The target was an HNH endonuclease signature motif containing protein from Streptomyces, possibly a single domain of it, and the binder was a nanobody (VHH) of 116 residues.

Target sequence: MADPALRYAELNARAERAVRDGKSHRPRSQGGQRLSRIAASRHAVLERSQGACENPRCPDPRYTSALGRNGSYLLEVDHIDDHAKGGADLPRAMIALCPNCHALKTRGTVSDSFRDLLRATALVRHQELLTKAR

Starting nanobody: QVQLQESGGGLVQAGGSLRLSCVASGRSISDDLMVWFRQAPGKERKFVAAINGSATLYAESVKGRFTISRDNAKNTVHLQMNSLKPEDTAVYYCHSYNSYSGESYWGKGTQVTVSS

This is the structural model for those sequences.
Amino acid sequence: MADPALRYAELNARAERAVRDGKSHRPRSQGGQRLSRIAASRHAVLERSQGACENPRCPDPRYTSALGRNGSYLLEVDHIDDHAKGGADLPRAMIALCPNCHALKTRGTVSDSFRDLLRATALVRHQELLTKAR
Amino acid sequence: QVQLQESGGGLVQAGGSLRLSCVASGRSISDDLMVWFRQAPGKERKFVAAINGSATLYAESVKGRFTISRDNAKNTVHLQMNSLKPEDTAVYYCHSYNSYSGESYWGKGTQVTVSS
């Protein structure tokens, strides 16, 4: 059965393994292994989102969630925190946003409280899905 | 290493109030995302309330009745629970997450029982 909680748990475990393996064999470089980790985490976050913008204050989370040409939602998956804050390439550190909310996060005059809200949302959804998958 | 200790649970009549506390030791949690979850017998653990900086988030079933707050001087998070209902009966767990380190910790929980 394609249970969303089980799918998320599988994708999250895959992302965690990829991060662990990258740390174990990382002498200095980056490149393809980082892109592979990010892709696994993006897939997990899109599954977690179920096609809706994850910003809890989004006026209409499904308004711009029409499927793209390749069957994917019109959502932007992004790290919640910038690189310098140690944001992991893991699903719990990422968020799926509609184009408007993504632009607000990256190019708007948002406060730290907006990022705080996104962090809480991502973690809460992450933990709820892992709990259901047990 | 962070240790979380919940307190303030107990037995209360419907309509009553309780105030839960979660005290952290080992390091400051002022930069952590702090979350309350609850688990009723035979049910899944469910989100109740979260606080990160000034931002708060509540489960729909508790909005207007529960208030999460933080006292950084005491390294403590509180959950004020008003207008309690029997369906609020559960073990309440405190959870911490630090976005810098990726570390997360769970408390052992405190029982809240609301009698009708």

The site was a helical surface comprising target R92 and residues between S113 and K132. Numbering runs sequentially along each chain and follows no antibody scheme. All structures and outcomes came from computational prediction, and real binding may differ. The starting nanobody could not be placed reliably on the target.

## Trial 1: Y97E

The replacement Y97E, in the binder's CDR3, scored below the starting design. It exchanged an aromatic ring for a negatively charged side chain. Neither version had a dependable binding position, so contacts could not explain the difference, and the starting design was retained.

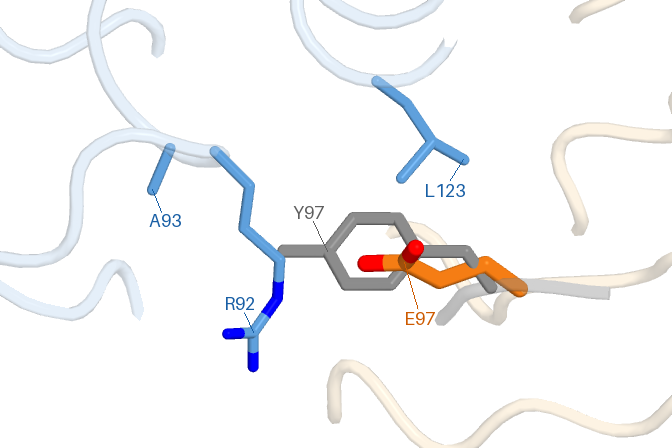
Y97E near target R92, A93 and L123, with the old side chain in gray, the new one in orange and target residues in blue. In every panel, a dashed line is a polar contact in that particular model; a bond that most other predictions lack is treated as absent in the text.

## Trial 2: N52F

N52F, in CDR2, scored far above the starting design. The previously uncertain complex now had a defined arrangement, with binder F52 resting against target R119. A phenyl ring can lie along an arginine side chain and bury more surface than a small, polar asparagine, which may have anchored the loop. This became the best design so far.

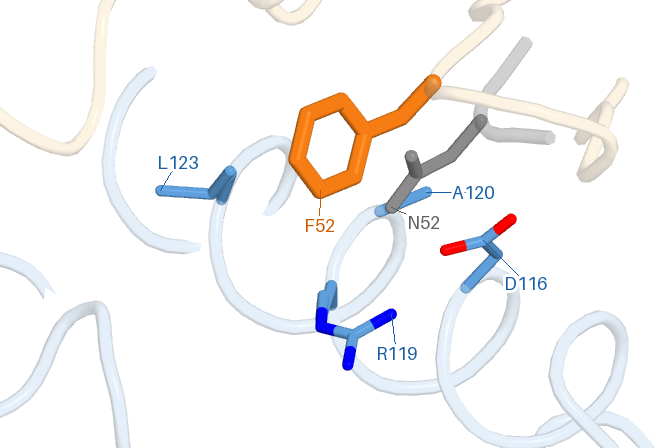
N52F beside target D116, R119, A120 and L123.

## Trial 3: L57Y

L57Y, also in CDR2, was expected to hurt binding severely. Binder L57 had nestled among target P56, L117, A120 and T121, a largely nonpolar patch. With tyrosine, the nanobody lost its reliable placement, perhaps because the larger, rigid ring did not fit there. Leucine stayed.

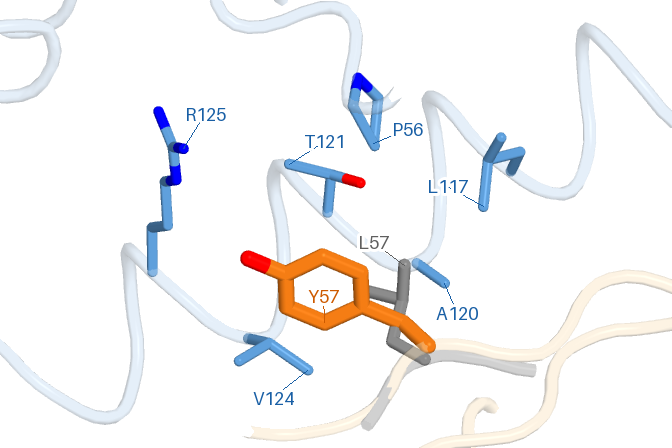
L57Y with target P56, L117, A120, T121, V124 and R125.

## Trial 4: G53P and S99I

Together, G53P in CDR2 and S99I in CDR3 scored below the best design so far. Proline only grazed target D116, as glycine had, while the contact at binder position 99 moved from target L123 to R119. New contacts formed with target D112, E128 and K132, but binder L33 left V124, F37 left E128, and H95 lost its hydrogen bond to Q127. The decline could not be assigned to either replacement, and both were dropped.

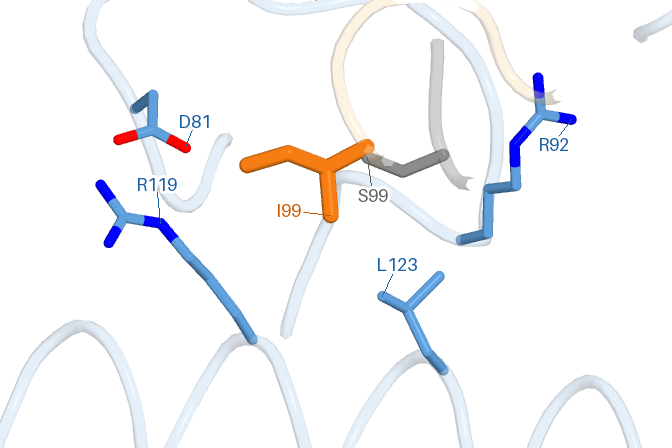
S99I with target D81, R92, R119 and L123.

## Trial 5: L57F

With L57F, the design scored far below the best so far. Leucine's contacts with target P56, L117, A120 and T121 again gave way to an uncertain complex. Because phenylalanine lacks tyrosine's hydroxyl, that group alone could not account for trial 3, and the ring's size or shape was the likelier problem. The replacement was discarded.

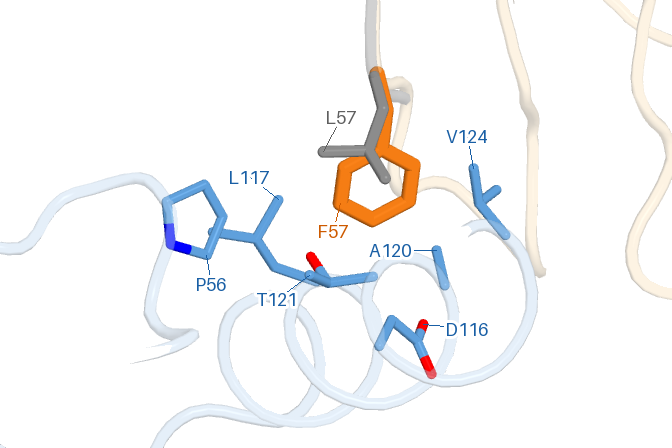
L57F laid onto the earlier design's pose, near target L117, A120, T121 and V124.

## Trial 6: Y97F

Y97F, in CDR3, was expected to help binding greatly. Binder Y97 had formed a hydrogen bond to target R92 and lain against R92, L123 and Q127. Phenylalanine gave up the bond, kept the other contacts and added H126. Elsewhere, binder L57 reached target V124 and W106 reached T131, while L33 left A120.

Removing the hydroxyl probably let the ring settle more closely, an advantage that appeared to outweigh the hydrogen bond. The best design so far now carried N52F and Y97F.

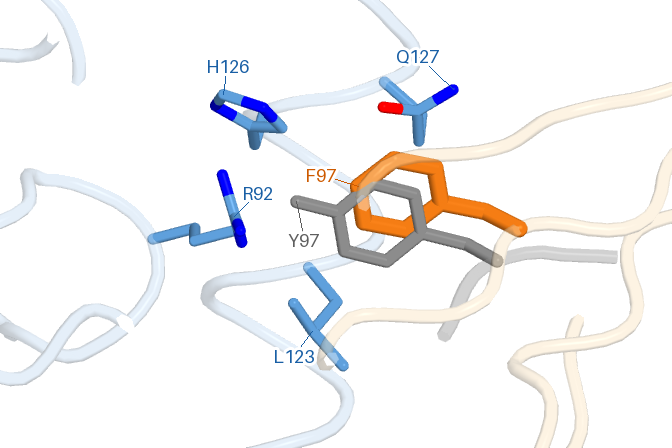
Y97F among target R92, L123, H126 and Q127.

## Trial 7: F97G

F97G scored far below the best design so far. Glycine made no consistent contact where the ring had met target R92, L123, H126 and Q127. Despite some new contacts, CDR2 also suffered: binder F52 left target L123, L57 left V124, and S54 lost a hydrogen bond to D116. The ring, which was retained, thus seemed to help seat the wider interface.

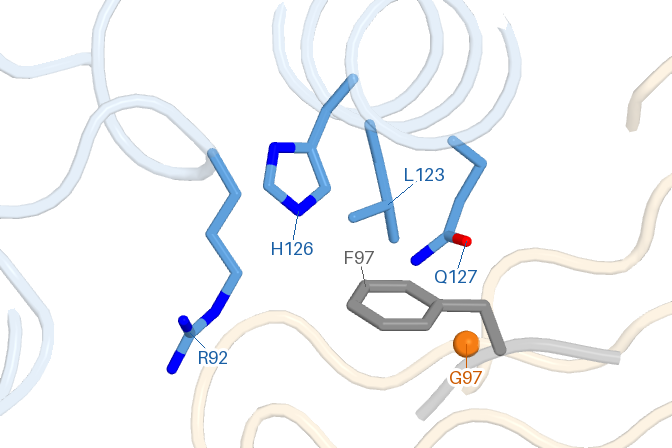
F97G with target R92, L123, H126 and Q127.

## Trial 8: L33V

A large drop in predicted binding followed L33V, in CDR1. Binder L33 had contacted target L123 and V124, whereas valine met R119, A120 and L123 in a shifted complex. Binder V35 and F37 gained contacts, but F52 lost target A120 and L123 while gaining D116, and S54 lost its hydrogen bond to D116. The shorter side chain may have been unable to fill the space in the earlier orientation. Leucine was kept.

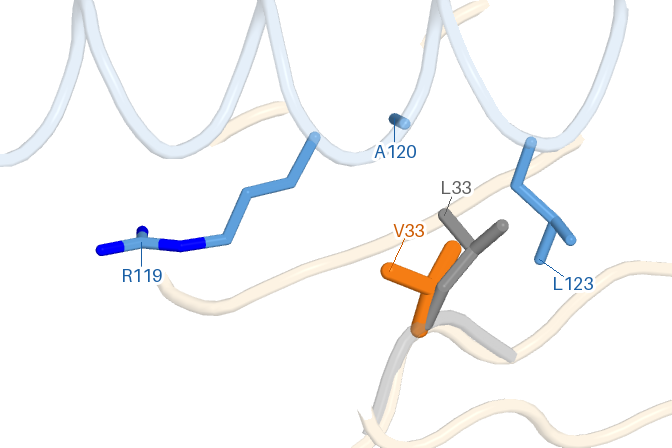
L33V near target R119, A120 and L123, with the old binder laid onto the new pose.

## Trial 9: F52G and F97Y

The pair F52G and F97Y was expected to hurt substantially. Binder F52 had covered target R119, A120 and L123, but glycine only brushed D116. Tyrosine at binder position 97 retained target R92 and L123 without H126 or Q127, and the nanobody shifted. Trial 6 had already favored phenylalanine over tyrosine there, so the added cost of F52G was unclear. Neither replacement was carried forward.

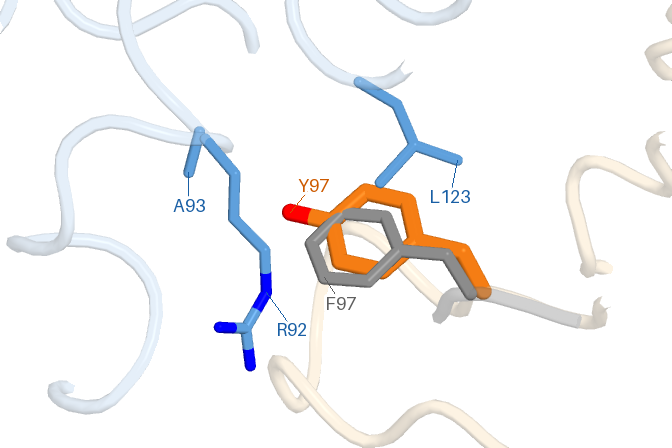
F97Y near target R92, A93 and L123, with the old binder laid onto the new pose.

## Trial 10: F97N

F97N left the design scoring far below the best so far. Asparagine made only marginal contact with target L123 and Q127 and no longer reached R92 or H126. As with glycine, binder F52 left target L123 and S54 lost its hydrogen bond to D116. A small amide apparently could not supply the ring's broad nonpolar surface, and F97 remained.

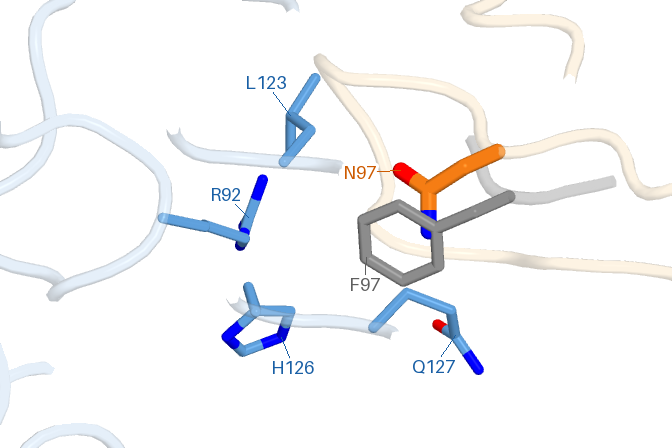
F97N with target R92, L123, H126 and Q127.

## Trial 11: L33S and L57G

Combining L33S in CDR1 with L57G in CDR2 scored far below the best design so far. Binder L33 had met target L123 and V124, and L57 had met L117, A120, T121 and V124. Without these leucines, no reliable complex emerged. Lost hydrophobic burial was a plausible cause, although the share due to each replacement was unknown. Both were rejected.

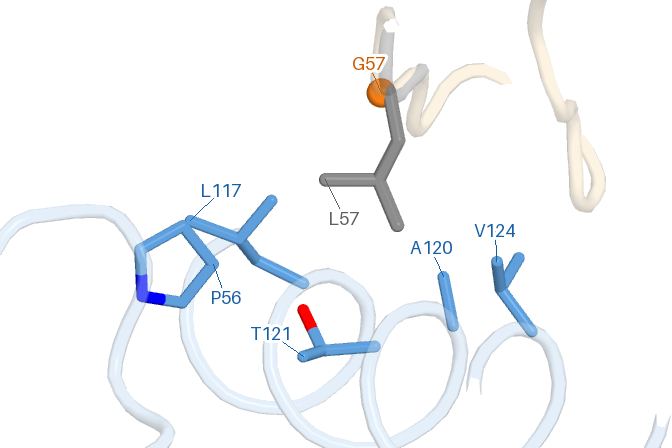
L57G laid onto the earlier design's pose, near target L117, A120, T121 and V124.

## Trial 12: L57H

L57H was expected to hurt binding heavily. With histidine in place of the leucine that had met target L117, A120, T121 and V124, the nanobody's position became uncertain. Its flat, polar ring was probably a poor match for this patch in both shape and chemistry. The best design so far was unchanged.

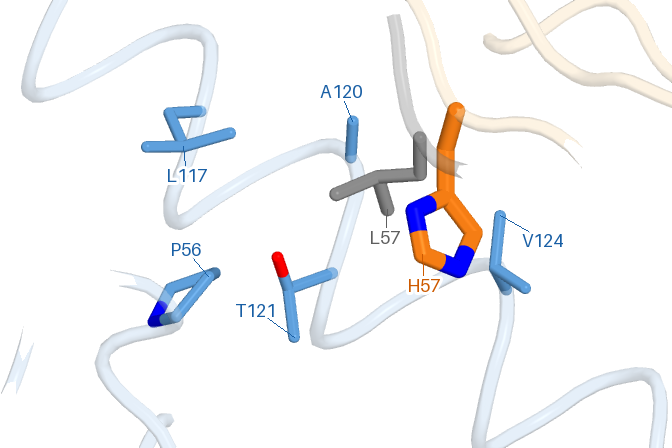
L57H with target P56, L117, A120, T121 and V124.

## Trial 13: S99E

S99E, in CDR3, scored about level with the best design so far. Glutamate preserved serine's backbone hydrogen bond to target R92 and its contact with L123, and added a salt bridge to R119. The charge pair brought no evident benefit, possibly because the cost of displacing water from the charged groups offset their attraction. Serine was retained.

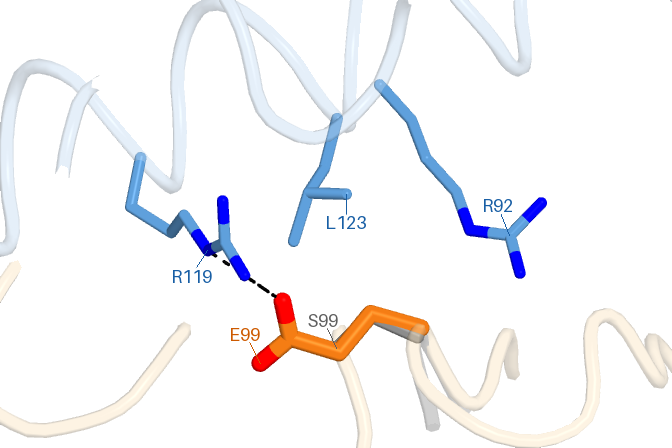
S99E beside target R92, R119 and L123.

## Trial 14: F52D and L57K

F52D and L57K, both in CDR2, together scored far below the best design so far. Charged side chains replaced the ring against target R119, A120 and L123 and the leucine against L117, A120, T121 and V124, and the complex became poorly defined. Burying charge on these mostly nonpolar surfaces was probably costly, even with R119 available as a partner for aspartate. The two effects could not be separated, and neither replacement was kept.

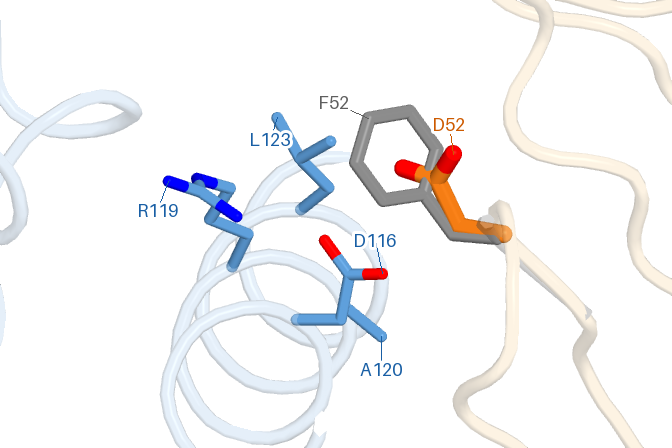
F52D laid onto the earlier design's pose, near target D116, R119, A120 and L123.

## Trial 15: L57T

The replacement L57T was expected to hurt by a wide margin. Threonine only skimmed target V124 and lost leucine's contacts with L117, A120 and T121. Binder W106 also left target T131, while L33 regained A120. Threonine was probably too short and polar to cover the patch, which, with the results for ring side chains, suggested a need for leucine's particular size and shape. L57 stayed.

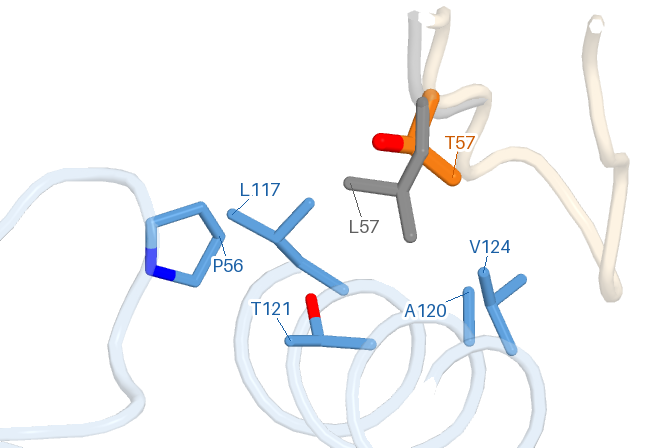
L57T with target P56, L117, A120, T121 and V124.

## Trial 16: V35L and G53L

V35L in CDR1 and G53L in CDR2 jointly scored above the best design so far. Binder V35 had made no consistent target contact, and L35 came into light contact with target V124. Binder L53 lay against target D116, which glycine had only grazed. The longer side chains may have filled spare room at the interface, although neither was tested alone. Both were carried forward.

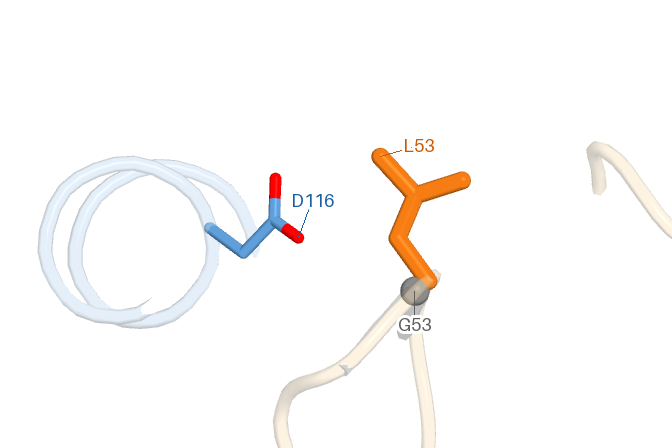
G53L beside target D116.

## Trial 17: L33I

L33I, in CDR1, was expected neither to help nor to hurt appreciably. Isoleucine kept leucine's contact with target L123 but lost V124, which binder L35 now met more fully, and binder F37 gained target E128. Retaining leucine's volume may explain why isoleucine was tolerated where valine was not, although valine had been tested before L35 and L53 were present. The design kept L33.

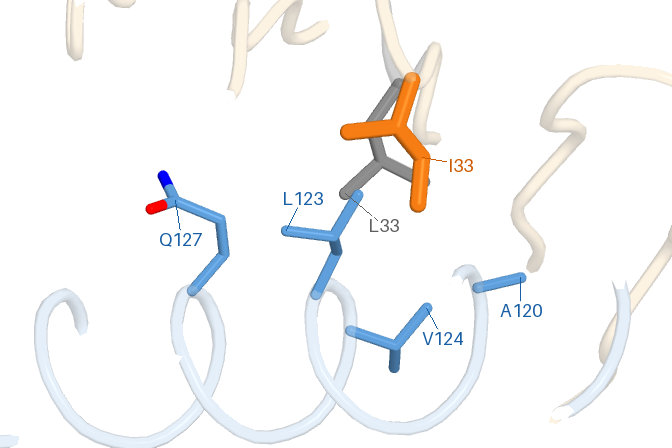
L33I with target A120, L123, V124 and Q127.

## Trial 18: F97E and S104Q

F97E and S104Q, both in CDR3, scored far below the best design so far. Binder F97 had engaged target R92, L123, H126 and Q127, while S104 had only brushed Q127. The variant had no dependable binding position. Loss of the ring was the likelier cause, given the glycine and asparagine results, but an effect of S104Q could not be excluded. Both were discarded.

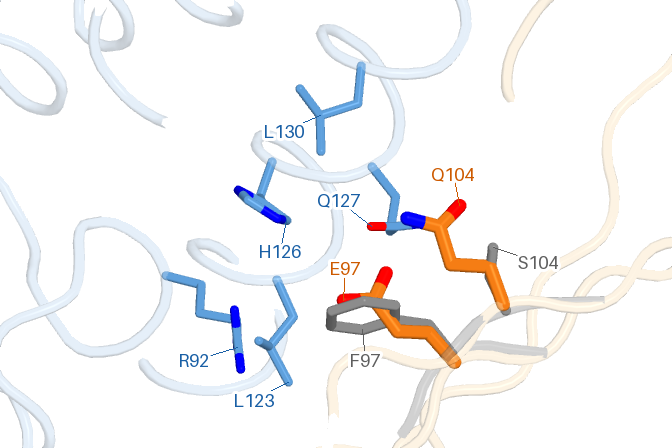
F97E and S104Q laid onto the earlier design's pose, near target R92, L123, H126, Q127 and L130.

## Final design and target preferences

The best design overall came from trial 16 and carried V35L, N52F, G53L and Y97F. It scored far above the start and had a confidently predicted interface.

Final sequence: QVQLQESGGGLVQAGGSLRLSCVASGRSISDDLMLWFRQAPGKERKFVAAIFLSATLYAESVKGRFTISRDNAKNTVHLQMNSLKPEDTAVYYCHSFNSYSGESYWGKGTQVTVSS

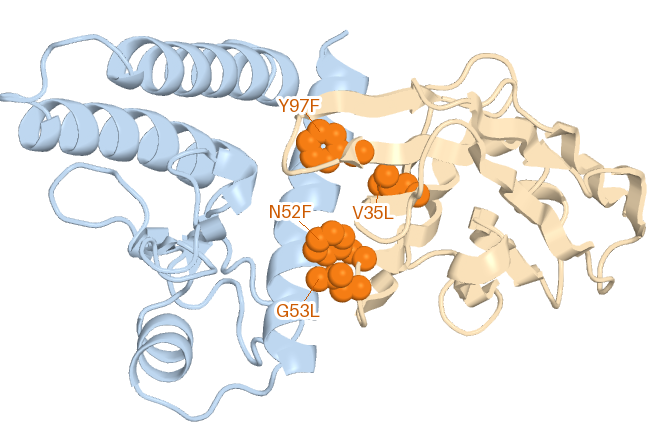
The whole final complex, with the target in pale blue, the binder in pale orange and side chains that differ from the start as orange spheres.

The predictions favored close nonpolar coverage of the target helix around A120, L123 and V124, carried by binder positions 33, 52, 57 and 97. Phenylalanine was preferred at 52, against target R119, A120 and L123, and at 97, against R92, L123, H126 and Q127. Position 57 favored leucine, spanning target L117, A120, T121 and V124, while position 33 accepted leucine or isoleucine beside L123. Leucines at 35 and 53 were favorable as a pair.

Hydrogen bonds supported this core, running from binder S54 to target D116, H95 to Q127, and the backbone of position 99 to R92. Binder A55 met target D116 and L117, and the framework contributed through F47 against V124 and E128 and W106 against T131.

The predictions disfavored rings or threonine at 57, valine at 33, and small, polar or charged residues at 97, where even tyrosine's hydroxyl was costly. Variants with glycine or aspartate at 52 also fared poorly, though each carried a second replacement. An extra salt bridge from position 99 offered no clear gain, suggesting that well-fitted hydrophobic side chains mattered more to predicted binding than added polar contacts.